Minibinder variants against 23S rRNA (Cytidine1920-2'-O)/16S rRNA (Cytidine1409-2'-O)-methyltransferase

Target methyltransferase sequence: MRLDQLLVSQGLASSRTRAQRLIRHGRVSLANAQQTLGKPSEKWPEDTRFEVAPDPEERYVSRAGLKLEAVLTALELRLDGLNILDVGQSTGGFSDCALQAGARHVVGIEVGHGQLDARLRRDPRITCLEGINARAMRNEPSLQAALSEHPVDLAVMDVSFISQTLILPELAALLPANGRLISLVKPQFELTANALDKRGVVRDPANYPRVEARLRETCQSLGLTVQHWQASPITGGDGNREFLLYALKTDPHTSA

Starting binder sequence: MNFYEVLRKFLYKYPEEVARMSHDDSIKMMVDFAAENGLDFTEDDLYELIDESDLRRILGFVMQ

Predicted starting complex, target first:
Amino acid sequence: MRLDQLLVSQGLASSRTRAQRLIRHGRVSLANAQQTLGKPSEKWPEDTRFEVAPDPEERYVSRAGLKLEAVLTALELRLDGLNILDVGQSTGGFSDCALQAGARHVVGIEVGHGQLDARLRRDPRITCLEGINARAMRNEPSLQAALSEHPVDLAVMDVSFISQTLILPELAALLPANGRLISLVKPQFELTANALDKRGVVRDPANYPRVEARLRETCQSLGLTVQHWQASPITGGDGNREFLLYALKTDPHTSA
Amino acid sequence: MNFYEVLRKFLYKYPEEVARMSHDDSIKMMVDFAAENGLDFTEDDLYELIDESDLRRILGFVMQ
Repeated sequence: MRLDQLLVSQGLASSRTRAQRLIRHGRVSLANAQQTLGKPSEKWPEDTRFEVAPDPEERYVSRAGLKLEAVLTALELRLDGLNILDVGQSTGGFSDCALQAGARHVVGIEVGHGQLDARLRRDPRITCLEGINARAMRNEPSLQAALSEHPVDLAVMDVSFISQTLILPELAALLPANGRLISLVKPQFELTANALDKRGVVRDPANYPRVEARLRETCQSLGLTVQHWQASPITGGDGNREFLLYALKTDPHTSA
Repeated sequence: MNFYEVLRKFLYKYPEEVARMSHDDSIKMMVDFAAENGLDFTEDDLYELIDESDLRRILGFVMQ
């Protein structure tokens, strides 16, 4: 059986993708051996005993947590006592980062089921709302009930495969006046297919300012002022550069 | 066609199969499908690009 499969089947890694990263980062060895194993595809007997050393880059349930951390660090934002709305919760990388940064509670939204990491699912500071499409979330009764109990201070968003301009109107409607947003920007999902190479990587860096301008304009039309824009410290799994925006919802009653 | 276009085409063609099969079997099937559409990805490439949670998220948008 392949090494990466064995790590998952033995409970040493939560997924094949994570197993492959642990192997590439030199964290996997035979039990009681110092030599690390570097090939995910190398086959071993199914009863082989392995050891996995801690990996600082895997300190969150997903690498998405490192991206949110970068914004919190750059803006010196403390989340102590804040209620978080996590749009696109997935395995919970943003949720995990927010809780480790002191958040009081996280309400998570995911269209799928069963994706949230088991440790986070057991955490009483998390409300996990599955089967909710963020494109139509503002009137969802379970979400309304959760946000009534845990009024949102900061929304964090990590969505893939669609433009976030389709979700921002729903999110803006849920944020109170002076509510805040941190969103992961994936340019490959904001551009047309002809802007991408075969791997789905953005061809021309001149597109990055165009994506930024489009998102600033969309946010502004919804009462969200983008106050900070930065590159992510790590690329996406596909090798694309990613960005993060920080925005503040202005009071809609003061504009006129 | 790029990777995301081929992935979308794959999921539109086999949504119920992918929903029911293991992630490992989905990756193997995706390797063959990508090759038929002009993309030469290995299983290792696809495990780096798509984990199971991402696949389920994408299925949610495709099946809308």

However plausible they look, the structures and binding effects described here are all computed, not measured.

Round 1 makes the swap S53Q in helix 5 of the binder, and predicted affinity is essentially unchanged. Ser53 hydrogen bonds to the target's Ser90, whereas the longer Gln53 rests against the target's Thr91. Nearby, the binder's Arg57 loses its hydrogen bonds to target Gly88 and Ser90, though it still touches the latter. The starting design remains the parent, the best design so far, on which the next swap is made.

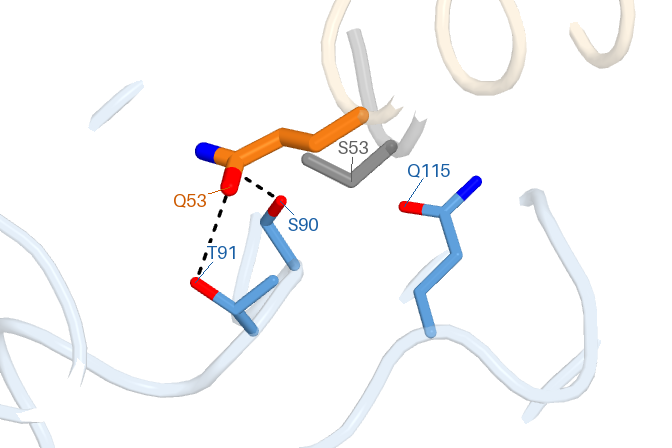
S53Q with target Ser90, Thr91 and Gln115, showing the old side chain in gray, the new one in orange and target residues in blue. In every panel, a dashed line is a polar contact in that particular model; a bond that most other predictions lack is treated as absent in the text.

Round 2 tries N2Y, which is predicted to weaken binding greatly. Asn2, in the binder's N-terminal loop, lies against the target's Lys198. With tyrosine there, the model cannot place the binder reliably, so there are no new contacts to compare. The ring may be too bulky to sit so close to this target loop.

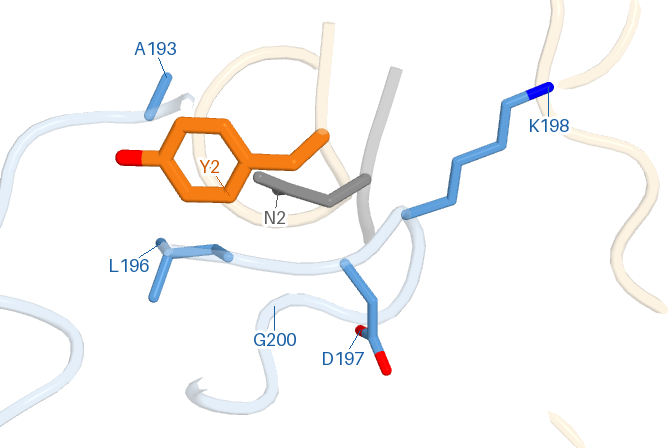
N2Y beside target Ala193, Leu196, Asp197, Lys198 and Gly200.

In round 3, L39E ranks about level with the parent. The binder's loop residue Leu39 leans on the target's Lys198, and Glu39 forms a salt bridge with it instead. The binder's Glu48 also pairs with target Arg199. Lysine offers both a hydrocarbon stem and a charged tip, and either kind of partner seems acceptable. Leu39 stays.

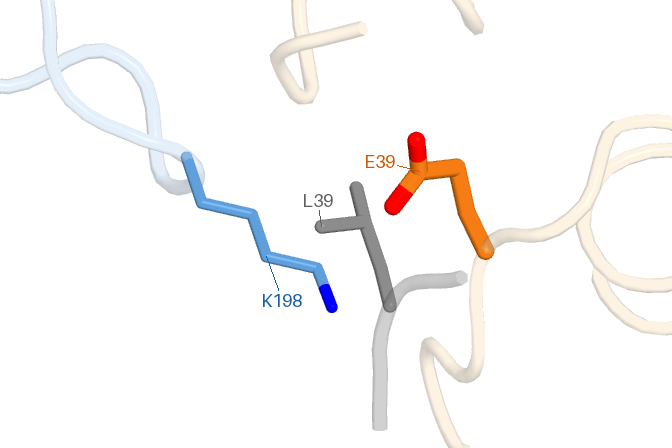
L39E next to the target's Lys198.

Round 4 introduces Y4Q in helix 1, and predicted affinity decreases sharply. Tyr4 nestles among the target's Phe161, Phe189, Gly200 and Asp238, and hydrogen bonds to that aspartate. The glutamine variant yields no dependable binding mode. Glutamine can make hydrogen bonds, but probably cannot replace a broad ring against the target's phenylalanines.

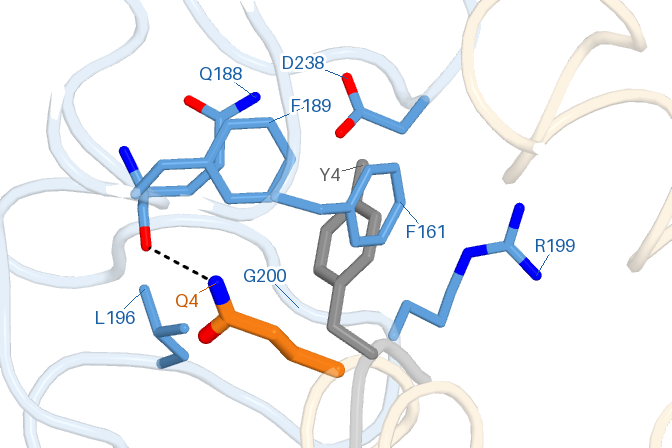
Y4Q among target residues including Phe161, Phe189, Gly200 and Asp238.

F3E, in round 5, is computed to be highly unfavorable. The binder's Phe3 lies along the target's Arg199, and its backbone hydrogen bonds to that of target Lys198. Although glutamate might seem a natural partner for these basic residues, the model finds no convincing arrangement of the complex. The position appears to need nonpolar surface more than an opposite charge.

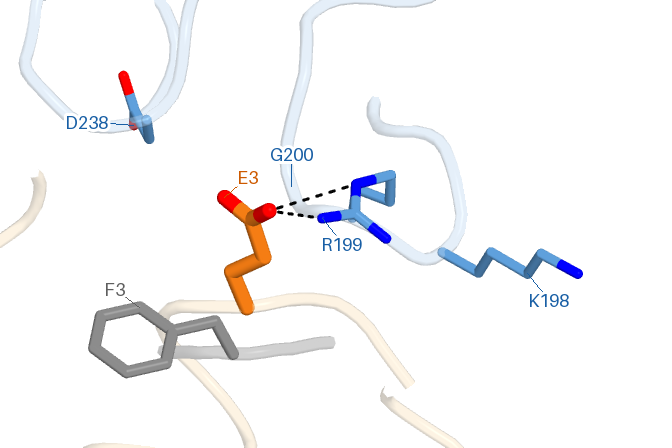
F3E with target Lys198, Arg199, Gly200 and Asp238.

Round 6 tests F41I, with no appreciable effect on predicted binding. Phe41, in a binder loop, rests on the target's Arg199, which the smaller Ile41 only grazes. This suggests that the ring's contact contributes little. The parent is unchanged.

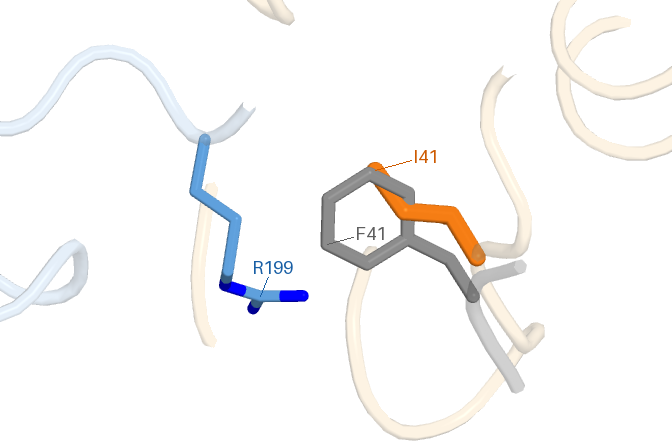
F41I near the target's Arg199.

In round 7, F61Y is predicted to strengthen binding. Phe61, in helix 5, touches the target's Ile162. Tyr61 keeps that contact and also reaches target Val111 and Asn133. A ring with a polar tip plausibly suits this patch of aliphatic side chains bordered by an amide, although no new hydrogen bond appears. F61Y is carried forward in the new parent.

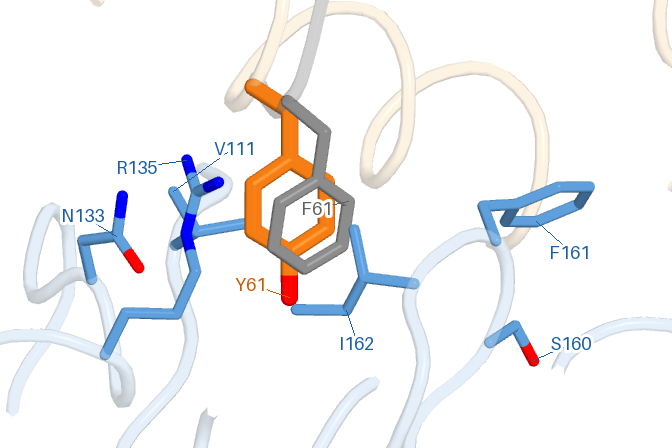
F61Y with target residues including Val111, Asn133 and Ile162.

Round 8 makes D24T in helix 3, and the swap is computed to be neutral. Asp24 forms a salt bridge with the target's Arg16, while Thr24 has no lasting contact with the target. The binder's Asp44 takes up a salt bridge with Arg16, and its Glu52 gains contacts with target Ser15 and Thr17. Other acidic residues thus seem able to cover the loss. The swap is not kept.

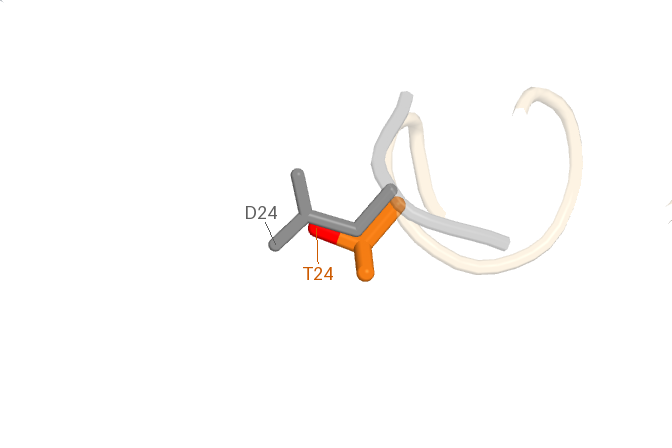
D24T, with the old binder overlaid on the new pose and no target residue near enough to draw.

Round 9 repeats F41I, now alongside Tyr61, and again the ranking hardly moves. This time the contact that Phe41 makes with the target's Arg199 is gone, and Ile41 finds no consistent partner on the target. That supports the reading that this contact is dispensable. The parent retains Phe41.

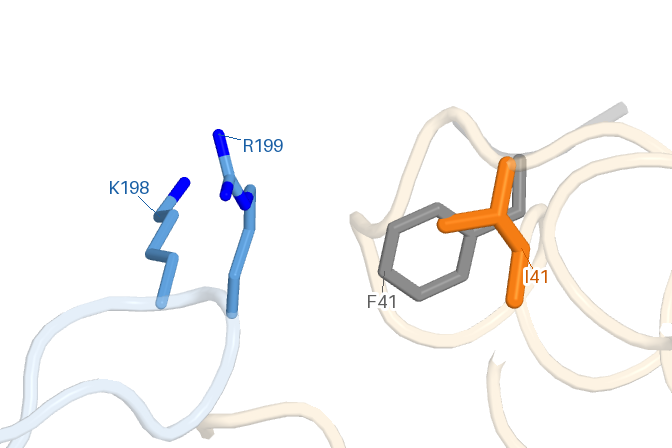
F41I with target Lys198 and Arg199.

With I58A in round 10, predicted affinity increases substantially. Both Ile58 and Ala58 touch the target's Phe161 from helix 5, but with alanine the binder's Ile50 and Arg57 also meet that ring. Elsewhere, binder Asp44 is no longer close to the like-charged target Asp4, while binder Arg8 and Tyr47 lose hydrogen bonds to target Phe161 and Thr17, respectively. The beta-branched isoleucine may have kept its neighbors from settling around Phe161, and alanine is also better suited to a helix. The parent now carries I58A/F61Y.

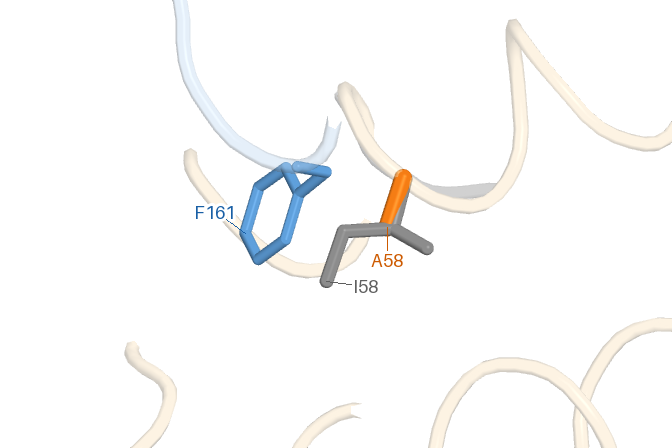
I58A against the target's Phe161.

Round 11 changes the same position with A58W, which ranks about the same as the alanine parent. Trp58 keeps the contact with target Phe161, and it also touches and hydrogen bonds to target Ser160. Meanwhile the binder's Tyr4 loses Phe161, and its Asp45 and Glu48 lose salt bridges to target Arg199. Gains and losses may cancel. Since so large a residue is tolerated, size alone cannot explain the advantage of alanine over isoleucine. Ala58 stays.

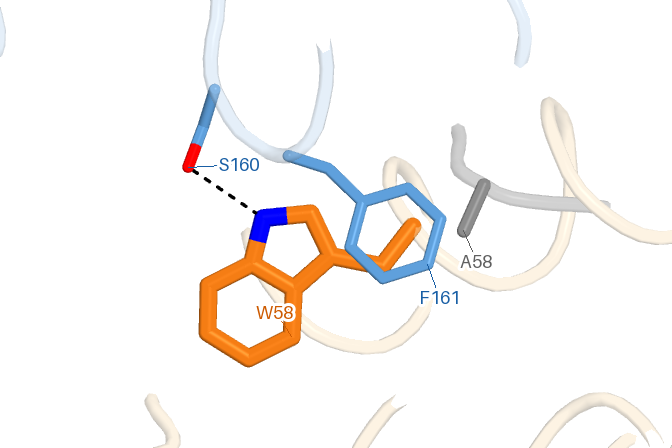
A58W beside target Ser160 and Phe161.

Y4N, in round 12, makes the design much less likely to bind, by the model. Where Tyr4 sits snugly against target Phe161, Phe189 and Gly200, the short Asn4 only brushes them, and the hydrogen bond to target Asp238 disappears. The binder's Arg57 also slips off Phe161. Both amides tried here fare badly, which points to a need for tyrosine's reach and aromatic surface.

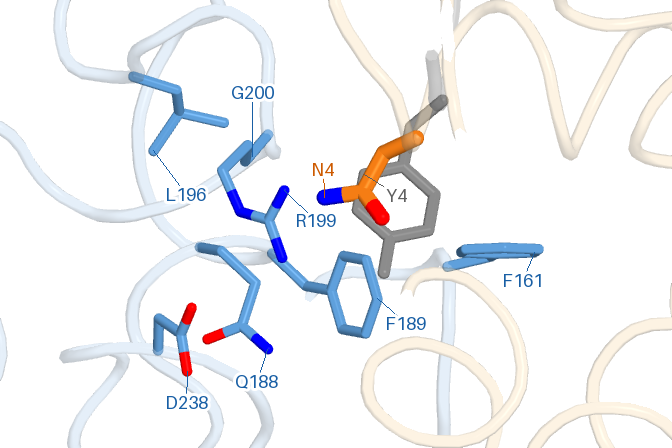
Y4N among target residues including Phe161, Gln188, Phe189, Leu196 and Gly200.

Round 13 tries R57K, and the variant ranks far worse. The binder's Arg57 forms a salt bridge with target Glu110, hydrogen bonds to target Ser160 and the backbones of Gly88 and Asp158, and lies against Phe161. Of these, Lys57 keeps only the bond to Asp158, while adding a contact with target Ser90. The binder's Ile50 and Asp54 also lose touch with Phe161. Positive charge alone seems insufficient, probably because an amine cannot reproduce the flat shape and spread of hydrogen bonds of a guanidinium group.

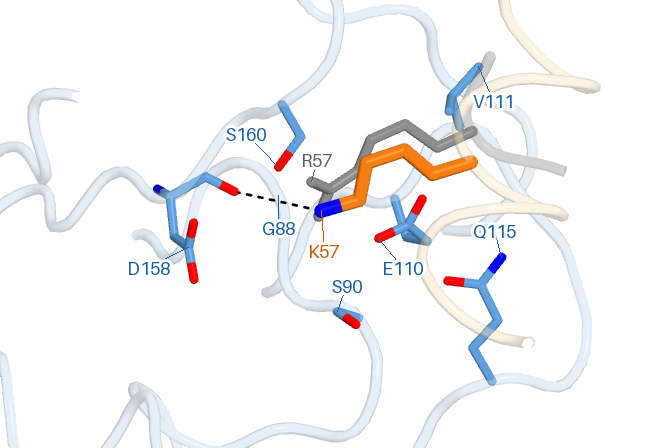
R57K with target residues including Gly88, Ser90, Glu110, Asp158 and Ser160.

In round 14, A58R brings a large decrease in predicted affinity. Arg58 touches the target's Phe161, as alanine does, and adds a hydrogen bond to its backbone. However, the binder's Arg57 loses contact with that residue, and its Ser53 loses a backbone hydrogen bond to target Gln115. Given that tryptophan fits, the likelier problem is a positive charge placed on a hydrophobic patch and right next to Arg57.

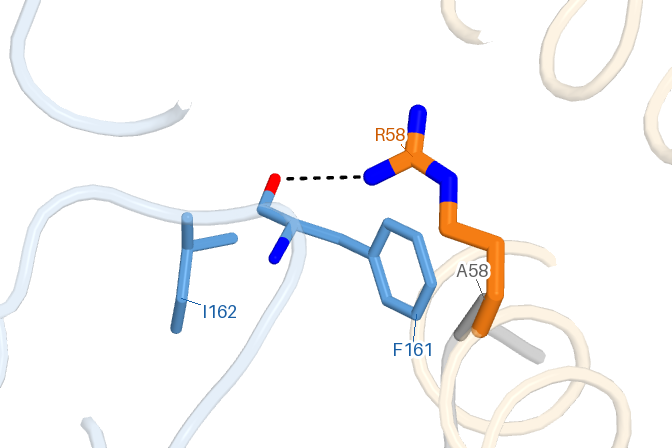
A58R next to target Phe161 and Ile162.

Round 15 makes F3Y, which is computed to be unfavorable. Tyr3 preserves both the backbone hydrogen bond to target Lys198 and the contact with target Arg199. Farther off, binder Tyr4 gains target Gln188 and binder Ile50 loses target Phe161. These shifts do not clearly explain the result, though the added hydroxyl may be shielded from water without gaining a partner.

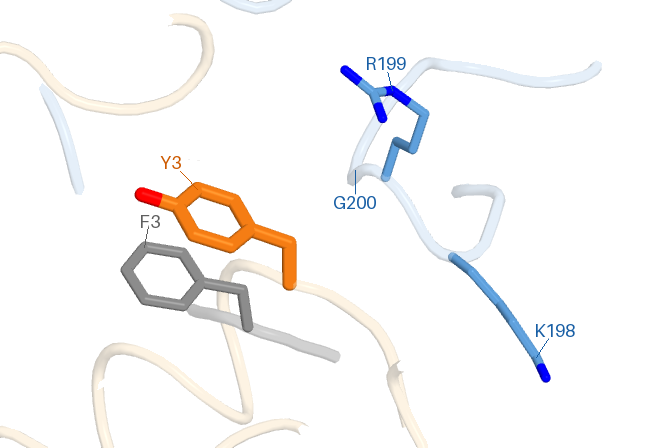
F3Y alongside target Lys198, Arg199 and Gly200.

R57M, in round 16, leaves predicted affinity about where it was. Met57 gives up arginine's salt bridge and hydrogen bonds and instead fits against target Gly88, Val159, Ser160 and Phe161. It also removes a positive charge from the vicinity of target Lys186. Nonpolar contact and reduced repulsion may compensate, whereas lysine keeps the charge with few of the bonds that offset it. The parent keeps Arg57.

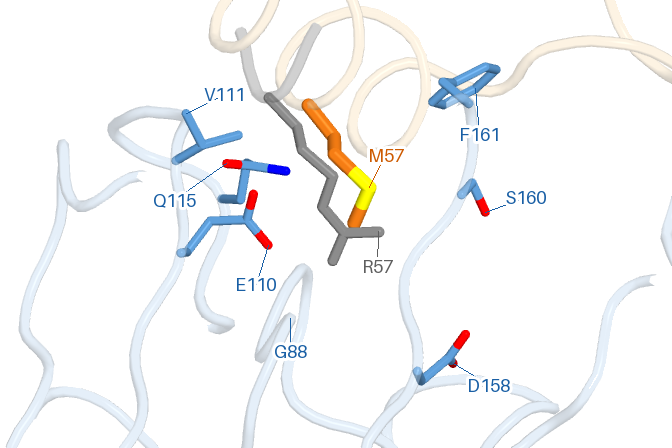
R57M with target residues including Gly88, Glu110, Ser160 and Phe161.

Round 17 reverses a charge in helix 5 with D54R, and the design is about as likely to bind as the parent, by the model. Asp54 and Arg54 both touch the target's Phe161, and the neighboring binder residues Ser53 and Arg56 add contacts with target Gln115 and Gly114, respectively. The sign of the charge seems to matter little here. Asp54 is retained.

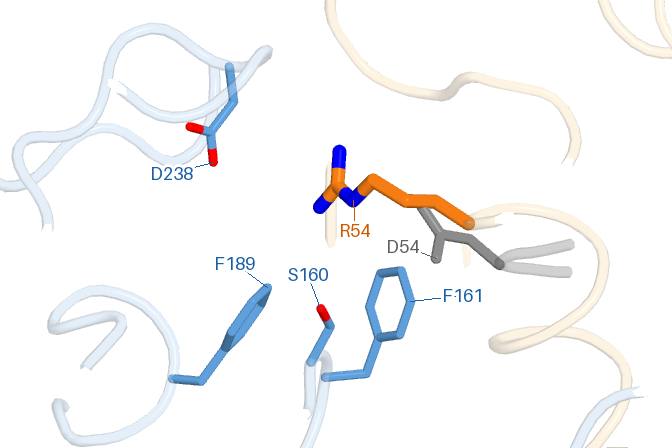
D54R near target Ser160, Phe161, Phe189 and Asp238.

Round 18 introduces R8F in helix 1, and predicted affinity increases. In the parent, Arg8 has no persistent contact with the target, whereas Phe8 settles against target Phe161. The binder's Tyr61 now reaches Phe161 too, and its Asn2 meets target Gly200, while binder Glu5 and Asp54 leave target Ala193 and Phe161, respectively. An aromatic ring probably covers Phe161 better than a flexible, charged side chain does. The swap is kept.

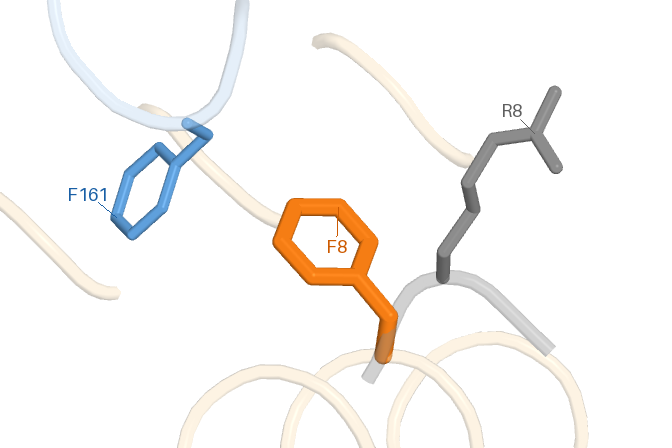
R8F against the target's Phe161.

The best design overall is R8F/I58A/F61Y, which ranks far better than the starting binder and has a confidently predicted interface.

Its sequence: MNFYEVLFKFLYKYPEEVARMSHDDSIKMMVDFAAENGLDFTEDDLYELIDESDLRRALGYVMQ

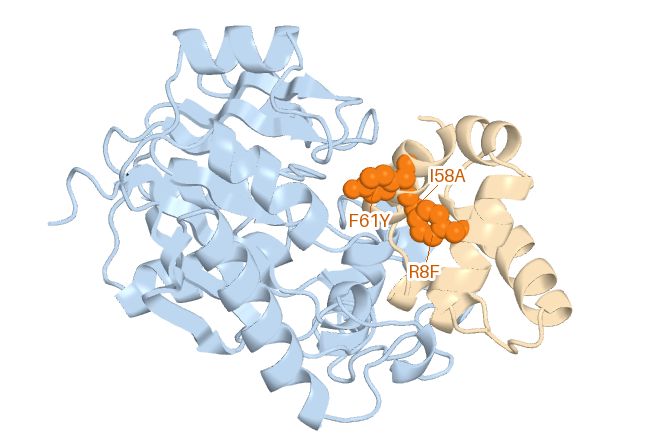
The whole complex, with the target in pale blue, the binder in pale orange and the side chains changed by R8F/I58A/F61Y as orange spheres.

The predictions favor a binder that surrounds the target's Phe161 with mostly nonpolar surface, supplied here by Tyr4, Leu7 and Phe8 in helix 1 and by Arg57, Ala58 and Tyr61 in helix 5. Among the residues tried, they prefer phenylalanine at binder positions 3 and 8, and tyrosine at positions 4 and 61, where hydrophobic target residues lie beside polar ones. Position 58 does best with alanine or tryptophan. Position 57 accepts either arginine, with its hydrogen bond network, or methionine, with its close nonpolar fit. Binder positions 24, 39, 41, 53 and 54 tolerate the swaps tested, and extra salt bridges around the target's Lys198 and Arg199 bring no evident predicted gain.

The predictions disfavor tyrosine at binder position 2, glutamate or tyrosine at 3, an amide side chain at 4, lysine at 57, and isoleucine or arginine at 58. Even a chemically conservative swap can lower predicted affinity at positions 3 and 57, so the exact side chain there deserves more attention than its general class.